Student: The target is a CARD domain-containing protein from Percomorphaceae: MEEKKLFSVRKEFINRVSTSVLKDLLDVLLQERVINSGEMEDIQAMPRTEKASALIDMVLRKGQLACKILIDAFCKQDPFLSEWLQLKTQR

The starting nanobody, numbered sequentially along its chain, is: DVQLVESGGGLVQPGGSLRLSCAASGFTFSTYAMGWFRQAPGKEREFIGAILAFNGATYYAISERGRFTISRDNSKNTLYLQMNSLRPEDTAVYYCAADESPLNLELDPSAVDYWGQGTLVTVSS

This is the structural model for those sequences.
């Protein structure tokens, strides 16, 4: 399921995702109302080294649809890393 | 006034198809996630799926197994549910719903902003 899929790549996501991709992911999550403006601001105020873990762990706590939205956005924003992690959308 | 009005329900034979519509008014349709639910007699309301406001991506409950398709037309403020290969267990009142957060549609229906009145679908020989 989407939550298990996202969790399986958690470590590599945190270690390898770029700052620009993180910003784009936050923008998608805010626009689609998966996160609110307060959650966005909380993550943006964190040290760079903590932003990726805070983002993925927050989404993991928000259920299957939230996890699907993050996975789909990540595959679009970083297709090479997401393919390497085997996160391709199966539609 | 906000209104969600479902239509297209009726009697259909097993194996048939129906397309339900949900006409929306009174809010900015394009900024709302939309969802479909159903409630069979004597059962709890069941989440069918949702469609996102911005990118139009869809999410379906696993039990639907690809028989149902959700779409939206923002120019007509209308949400659609295409149902194929209908079975008697699909008999239910079908509801559309709208909320700014798609998570409320999936996880907390009691927090959902707007509901339609429902349209009855009966699948029977």
């Amino acid at each position: 399921m989407e939550e298990k899929k996202l969790f399986s790549v958690r470590k590599e996501f945190i270690n390898r995702v770029s700052t620009s991709v993180l910003k784009d992911l936050l923008d998608v999550l805010l626009q689609e109302r998966v996160i609110n403006s307060g959650e966005m601001e909380d993550i943006q105020a964190m040290p760079r080294t903590e932003k990726a873990s805070a983002l993925i762990d927050m989404v993991l706590r928000k259920g299957q649809l939230a996890c699907k939205i993050l996975i789909d956005a990540f595959c679009k924003q970083d297709p090479f890393l997401s393919e390497w992690l085997q996160l391709k959308t199966q539609r | 006034d906000v209104q969600l009005v479902e239509s297209g329900g009726g009697l259909v034979q097993p194996g048939g198809s129906l397309r339900l519509s949900c006409a929306a008014s009174g809010f900015t349709f394009s900024t709302y996630a939309m969802g479909w639910f159903r409630q069979a007699p004597g059962k709890e309301r069941e989440f069918i799926g949702a469609i996102l406001a911005f990118n139009g991506a869809t999410y379906y409950a696993i039990s639907e197994r690809g028989r149902f398709t959700i779409s939206r037309d923002n120019s007509k403020n209308t949400l659609y549910l295409q149902m194929n290969s209908l079975r008697p267990e699909d008999t239910a009142v079908y509801y559309c719903a709208a909320d700014e957060s798609p998570l409320n549609l999936e996880l907390d229906p009691s927090a959902v902003d707007y509901w339609g009145q429902g349209t009855l679908v009966t699948v029977s020989s």

Tutor: All structures and binding effects here are model predictions, so experiments might show something different.

Student: The first trial is N55A. In the binder's CDR2, Asn55 hydrogen-bonds through its backbone to target Glu32. Is the variant a weaker or stronger partner?

Tutor: Much stronger, the predictions say, so N55A enters the parent sequence. Ala55 keeps the bond, and the binder's Ala53 backbone gains one to the same glutamate. The smaller side chain may let the loop settle around that carboxylate.

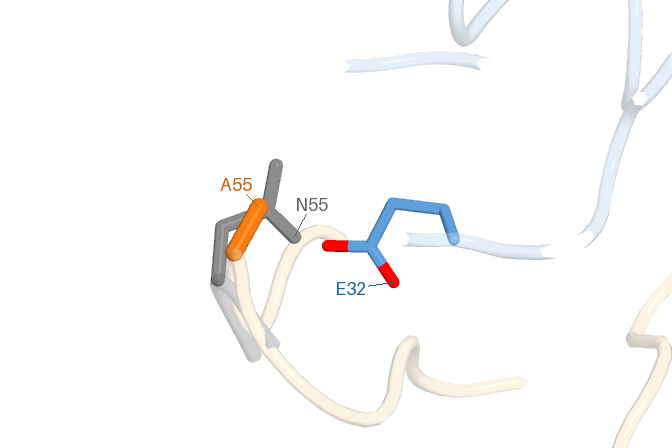
N55A beside target Glu32, with the old side chain gray, the new one orange and target residues blue. The close-ups each come from a single predicted structure, whose polar contacts are dashed; only those that persist from model to model count as bonds in the text.

Student: Next is T31R+A57W+A111G. Binder Ala57 grazes target Asp72, while Thr31 in CDR1 and Ala111 in CDR3 make no steady contact. Is this predicted to be the better binder?

Tutor: Yes, predicted far better, and all three swaps carry forward. Trp57 lies against target Asp72 and Ala73. Binder Tyr59 trades target Gln64 for Ile69 and a hydrogen bond to Asp72. The other swapped residues still lack steady contacts, so the broad indole ring is a plausible contributor, though its effect isn't isolated.

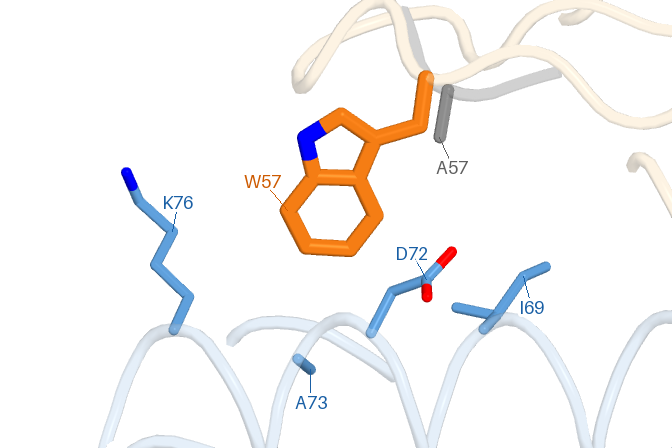
A57W with target Ile69, Asp72, Ala73 and Lys76.

Student: In CDR3, Ser101 rests against target Arg33 and hydrogen-bonds to its backbone, while binder Pro109 has no lasting contact. Does S101N+P109S make the binder less effective?

Tutor: Yes, predicted less effective, so the parent sequence stays. Asn101 still meets target Arg33 but lacks the hydrogen bond, and binder Leu103 loses target Val34. The loop may shift, though this trial cannot say which swap is responsible.

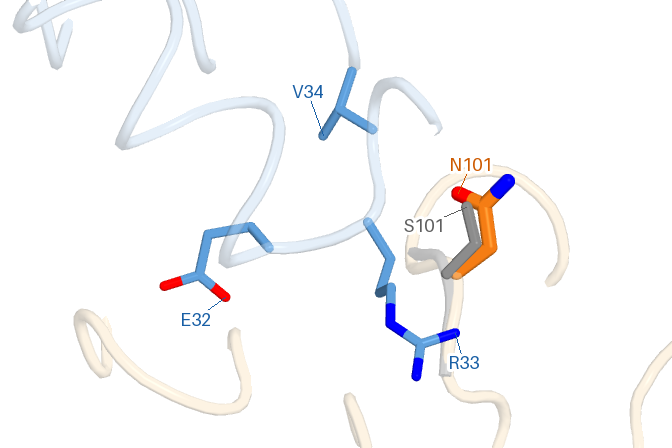
S101N with target Glu32, Arg33 and Val34.

Student: Does S101N alone, replacing that same serine, give a weaker or stronger partner?

Tutor: Neither, as modelled, and the parent sequence keeps serine. Asn101 only brushes target Arg33, and binder Tyr59 loses its bond to target Asp72. Both hydrogen bonds seem dispensable here, which suggests that the previous loss involves P109S, alone or in combination.

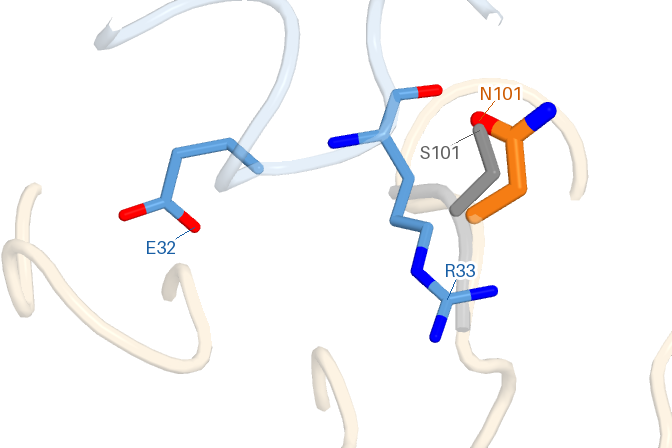
S101N with target Glu32 and Arg33.

Student: Leu52 in CDR2 sits against target Glu32 and Ile69. Is L52D predicted to bind better?

Tutor: No, predicted far worse, with no reliable placement on the target. Aspartate probably gives up nonpolar contact with target Ile69 while bringing a negative charge close to Glu32.

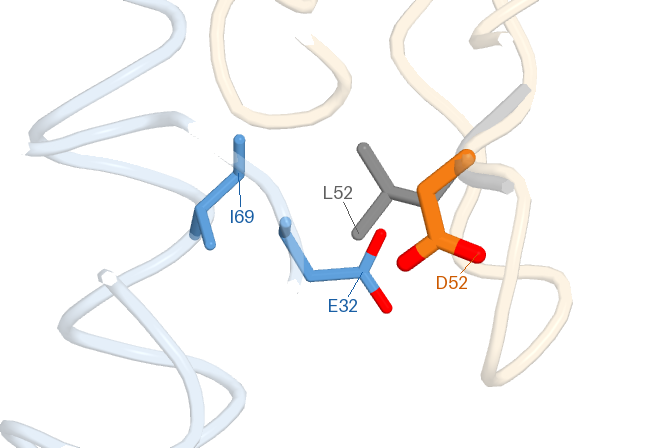
L52D laid onto the parent sequence's pose, with target Glu32 and Ile69.

Student: Binder Trp57 covers target Asp72 and Ala73, binder Ser101 bonds to target Arg33, and binder Pro102 skims the surface around target Val34. Does W57K+S101D+P102M make binding less effective?

Tutor: Yes, far less in the predictions. No dependable complex emerges, so the new contacts are unknown. Losing both the indole's flat surface and proline's rigidity could outweigh any attraction from the added charges.

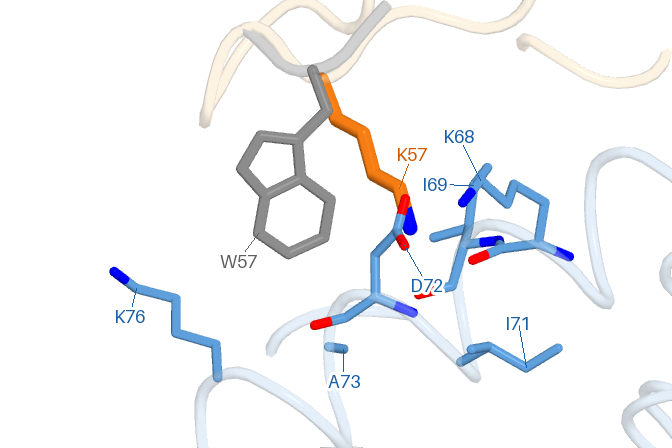
W57K overlaid on the parent sequence's pose, near target Asp72, Ala73 and Lys76.

Student: W57A+S101R+P109S changes that same tryptophan and serine, plus the binder's noncontacting Pro109. Weaker or stronger?

Tutor: Much weaker, as computed. Ala57 only grazes target Asp72, and Arg101 hardly reaches target Arg33. Binder Ala53 and Tyr59 also lose their hydrogen bonds. Removing the ring and bringing two arginines together may both hurt, and P109S may contribute.

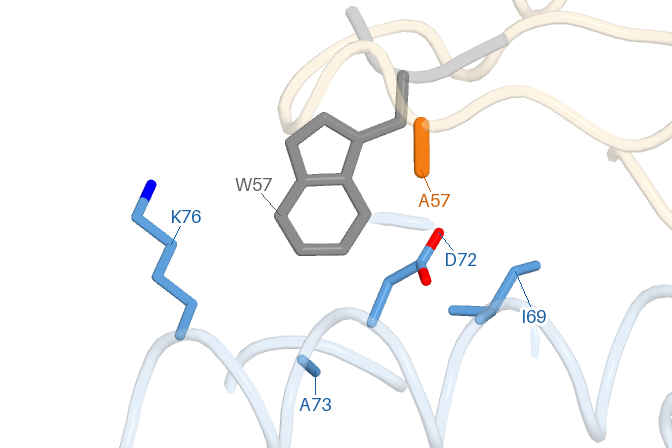
W57A with target Ile69, Asp72, Ala73 and Lys76.

Student: Binder Phe54 leans on target Gln31 and Glu32, and its backbone bonds to the latter, as does that of binder Ala55. Binder Glu100 forms a salt bridge with target Arg33. Is F54L+A55N+E100L predicted to bind better?

Tutor: No, predicted much worse, without a trustworthy pose. It undoes the helpful N55A, removes an aromatic ring and takes away the salt bridge's acid. Any of these could matter.

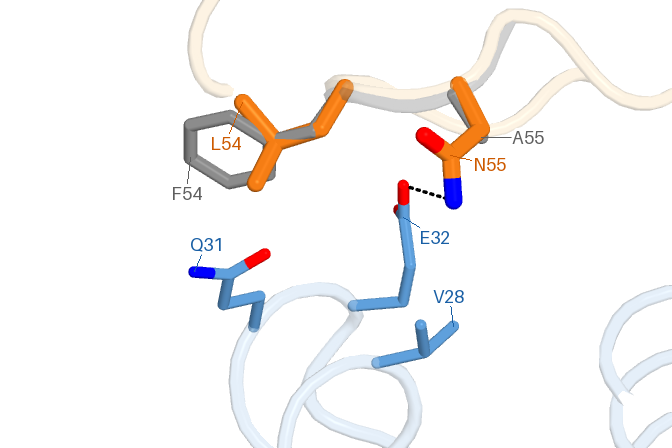
F54L+A55N with target Val28, Gln31 and Glu32.

Student: Pro102 in CDR3 lightly touches target Glu32, Arg33, Val34, Leu65 and Ile69. Does P102Q render the binder less effective?

Tutor: Yes, predicted binding falls sharply, and the binder's position becomes uncertain. Proline may hold CDR3 in shape while fitting a tight, partly nonpolar space. Light contact need not mean that a residue is free to change.

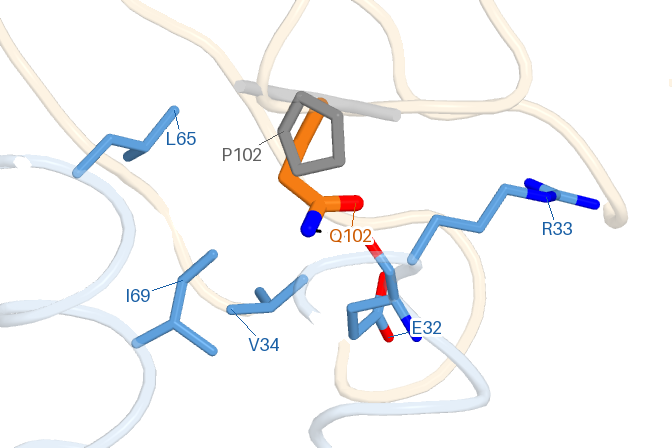
P102Q with target Glu32, Arg33, Val34, Leu65 and Ile69.

Student: Tyr59 in CDR2 lies along target Leu65, Lys68 and Ile69 and bonds to Asp72. F54L+Y59R replaces it and the ring beside target Gln31. Is that a weaker or stronger partner?

Tutor: Far weaker is the prediction, with no settled arrangement. Arginine may be repelled by target Lys68, and leucine lacks phenylalanine's flat face, but their effects can't be separated.

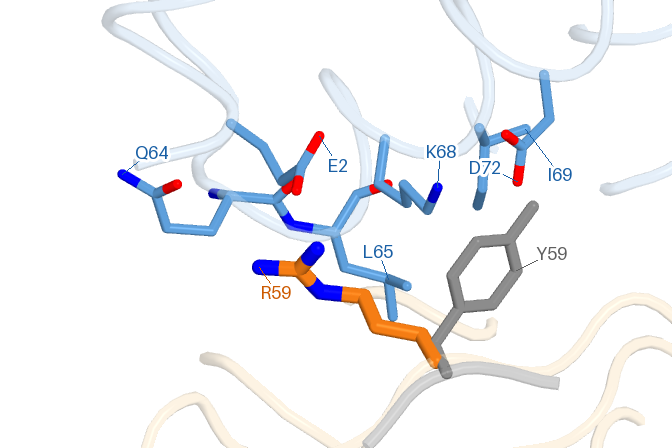
Y59R placed on the parent sequence's pose, near target Leu65, Lys68, Ile69 and Asp72.

Student: F54K+Y59W+S101N changes both those rings and the serine at target Arg33. Is it predicted to be the better binder?

Tutor: No, predicted far worse, and its contacts can't be read reliably. Since S101N alone is about neutral, suspicion falls on the other swaps. Lysine removes an aromatic surface, while tryptophan is bulkier than tyrosine and lacks its hydroxyl.

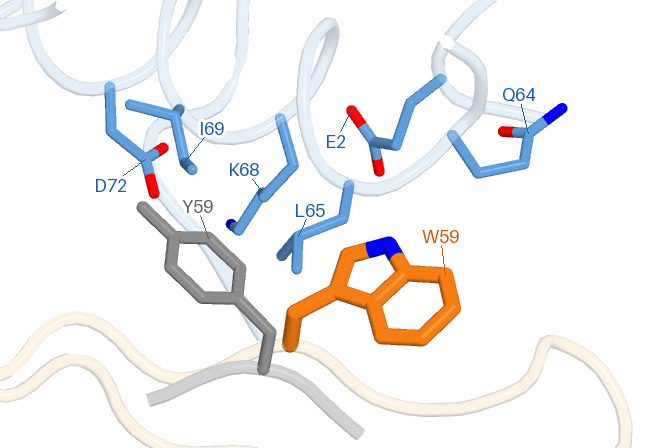
Y59W with target Leu65, Lys68, Ile69 and Asp72.

Student: In CDR3, Leu107 just reaches target Lys62, and binder Asp108 has no steady contact. Does L107Q+D108N make the binder less effective?

Tutor: No, predicted more effective, and both swaps join the parent sequence. Gln107 hydrogen-bonds to the backbone of target Lys62, while binder Asn108 still has no steady partner. An amide may suit that polar backbone better than leucine does, though removing the neighbouring negative charge could also help.

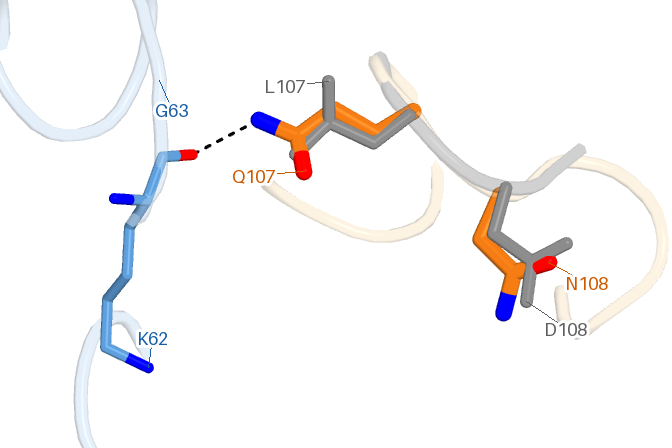
L107Q+D108N with target Lys62 and Gly63.

Student: Binder Glu106 rests on target Leu65 and bonds to its backbone. F54Y+Y59S+E106L replaces it along with the rings at target Gln31 and Lys68. Weaker or stronger?

Tutor: Predicted much weaker than the new parent sequence, with no convincing pose. Serine probably can't cover the helix as tyrosine does, and leucine's side chain can't hydrogen-bond. The effect of the hydroxyl added by F54Y remains unknown.

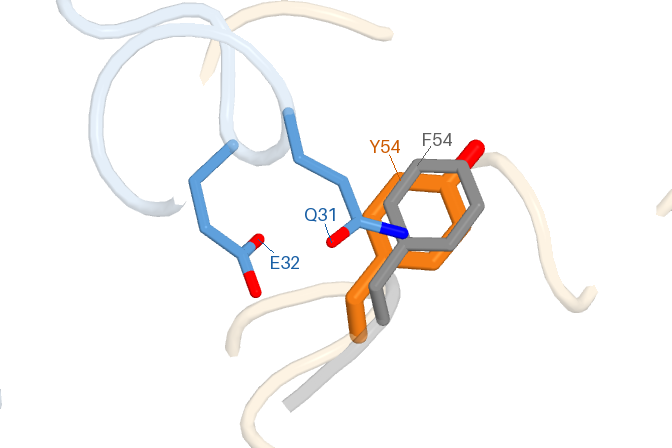
F54Y with target Gln31 and Glu32.

Student: Binder Arg31 has no regular contact, while binder Leu52 and, more lightly, Pro102 both meet target Glu32 and Ile69. Is R31W+L52I+P102D predicted to bind better?

Tutor: No, predicted far worse, leaving no clear interface to inspect. Losing proline is a plausible cause, as with P102Q, and aspartate adds a like charge near target Glu32. The other swaps may share the blame.

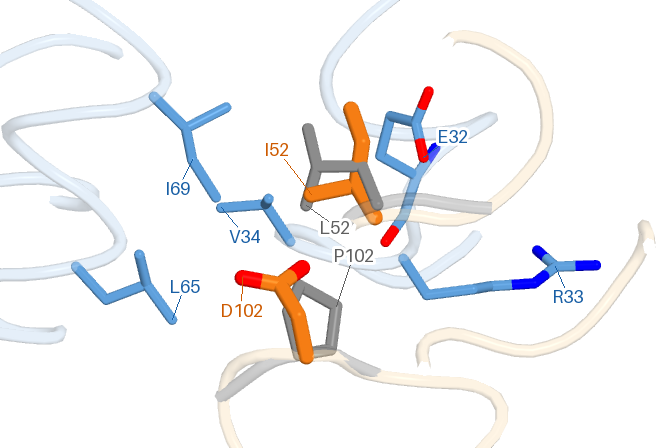
L52I+P102D laid onto the parent sequence's pose, near target Glu32, Val34 and Ile69.

Student: Binder Ala53 bonds through its backbone to target Glu32. Does A53V+P102H, which also replaces that lightly touching proline, make binding less effective?

Tutor: Yes, far less as modelled, and the pose is unresolved. Histidine may be too large for proline's space, and branched valine could disturb the CDR2 backbone.

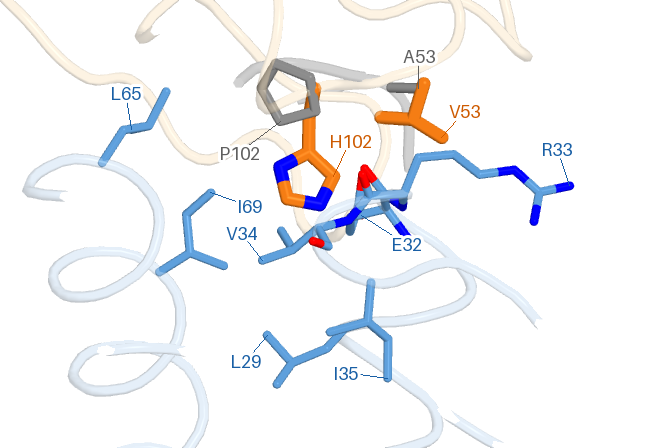
A53V+P102H overlaid on the parent sequence's pose, near target Glu32, Arg33 and Val34.

Student: Binder Ser101, Glu106 and Gln107 bond to the target backbone at Arg33, Leu65 and Lys62, respectively. Is S101Q+E106A+Q107W a weaker or stronger partner?

Tutor: Much weaker by prediction, with no reliable fit. Replacing several polar contacts at once may loosen CDR3, and tryptophan may crowd the target near Lys62.

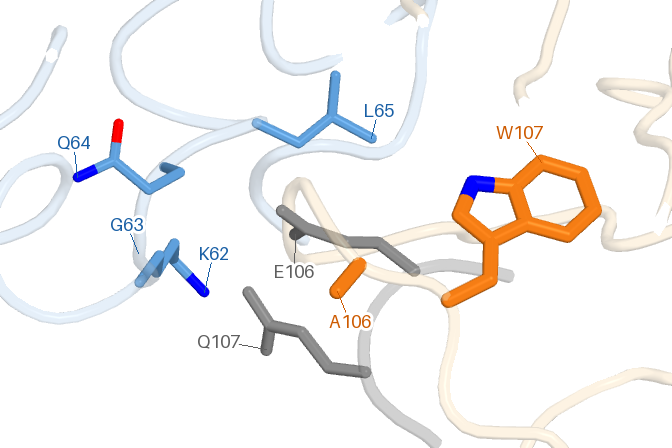
E106A+Q107W placed on the parent sequence's pose, with target Lys62, Gly63, Gln64 and Leu65.

Student: Which design comes out best overall?

Tutor: The one carrying T31R+N55A+A57W+L107Q+D108N+A111G, with a confidently modelled interface and far better predicted binding than the start: DVQLVESGGGLVQPGGSLRLSCAASGFTFSRYAMGWFRQAPGKEREFIGAILAFAGWTYYAISERGRFTISRDNSKNTLYLQMNSLRPEDTAVYYCAADESPLNLEQNPSGVDYWGQGTLVTVSS

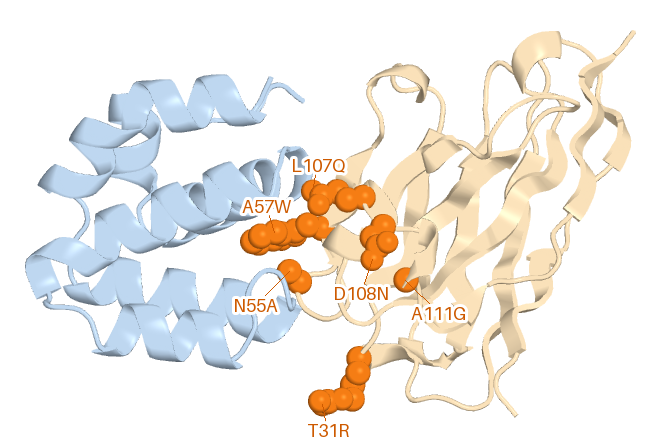
The final complex, with the target pale blue, the binder pale orange and side chains that differ from the start as orange spheres.

Student: What does this target want from a binder?

Tutor: The predictions favor a CDR2 whose backbone at Ala53, Phe54 and Ala55 hydrogen-bonds to target Glu32, with small alanine preferred to asparagine at binder position 55. Around it they favor nonpolar and aromatic binder side chains: Leu52 against target Ile69, Phe54 against target Gln31, and Trp57 and Tyr59 along the target helix from Leu65 to Lys76.

In CDR3, they favor compact Pro102, nonpolar Leu103 against target Val34 and Leu65, and polar Glu106 and Gln107 reaching the target backbone. Binder position 101 accepts serine or asparagine.

They argue most directly against an acid at binder position 52 and against trading Pro102 for glutamine, and every other variant lacking that proline also fares badly. Removing the aromatic rings, the polar groups at binder positions 106 and 107, or the binder's Pro109 looks risky too, though that evidence comes only from combined swaps.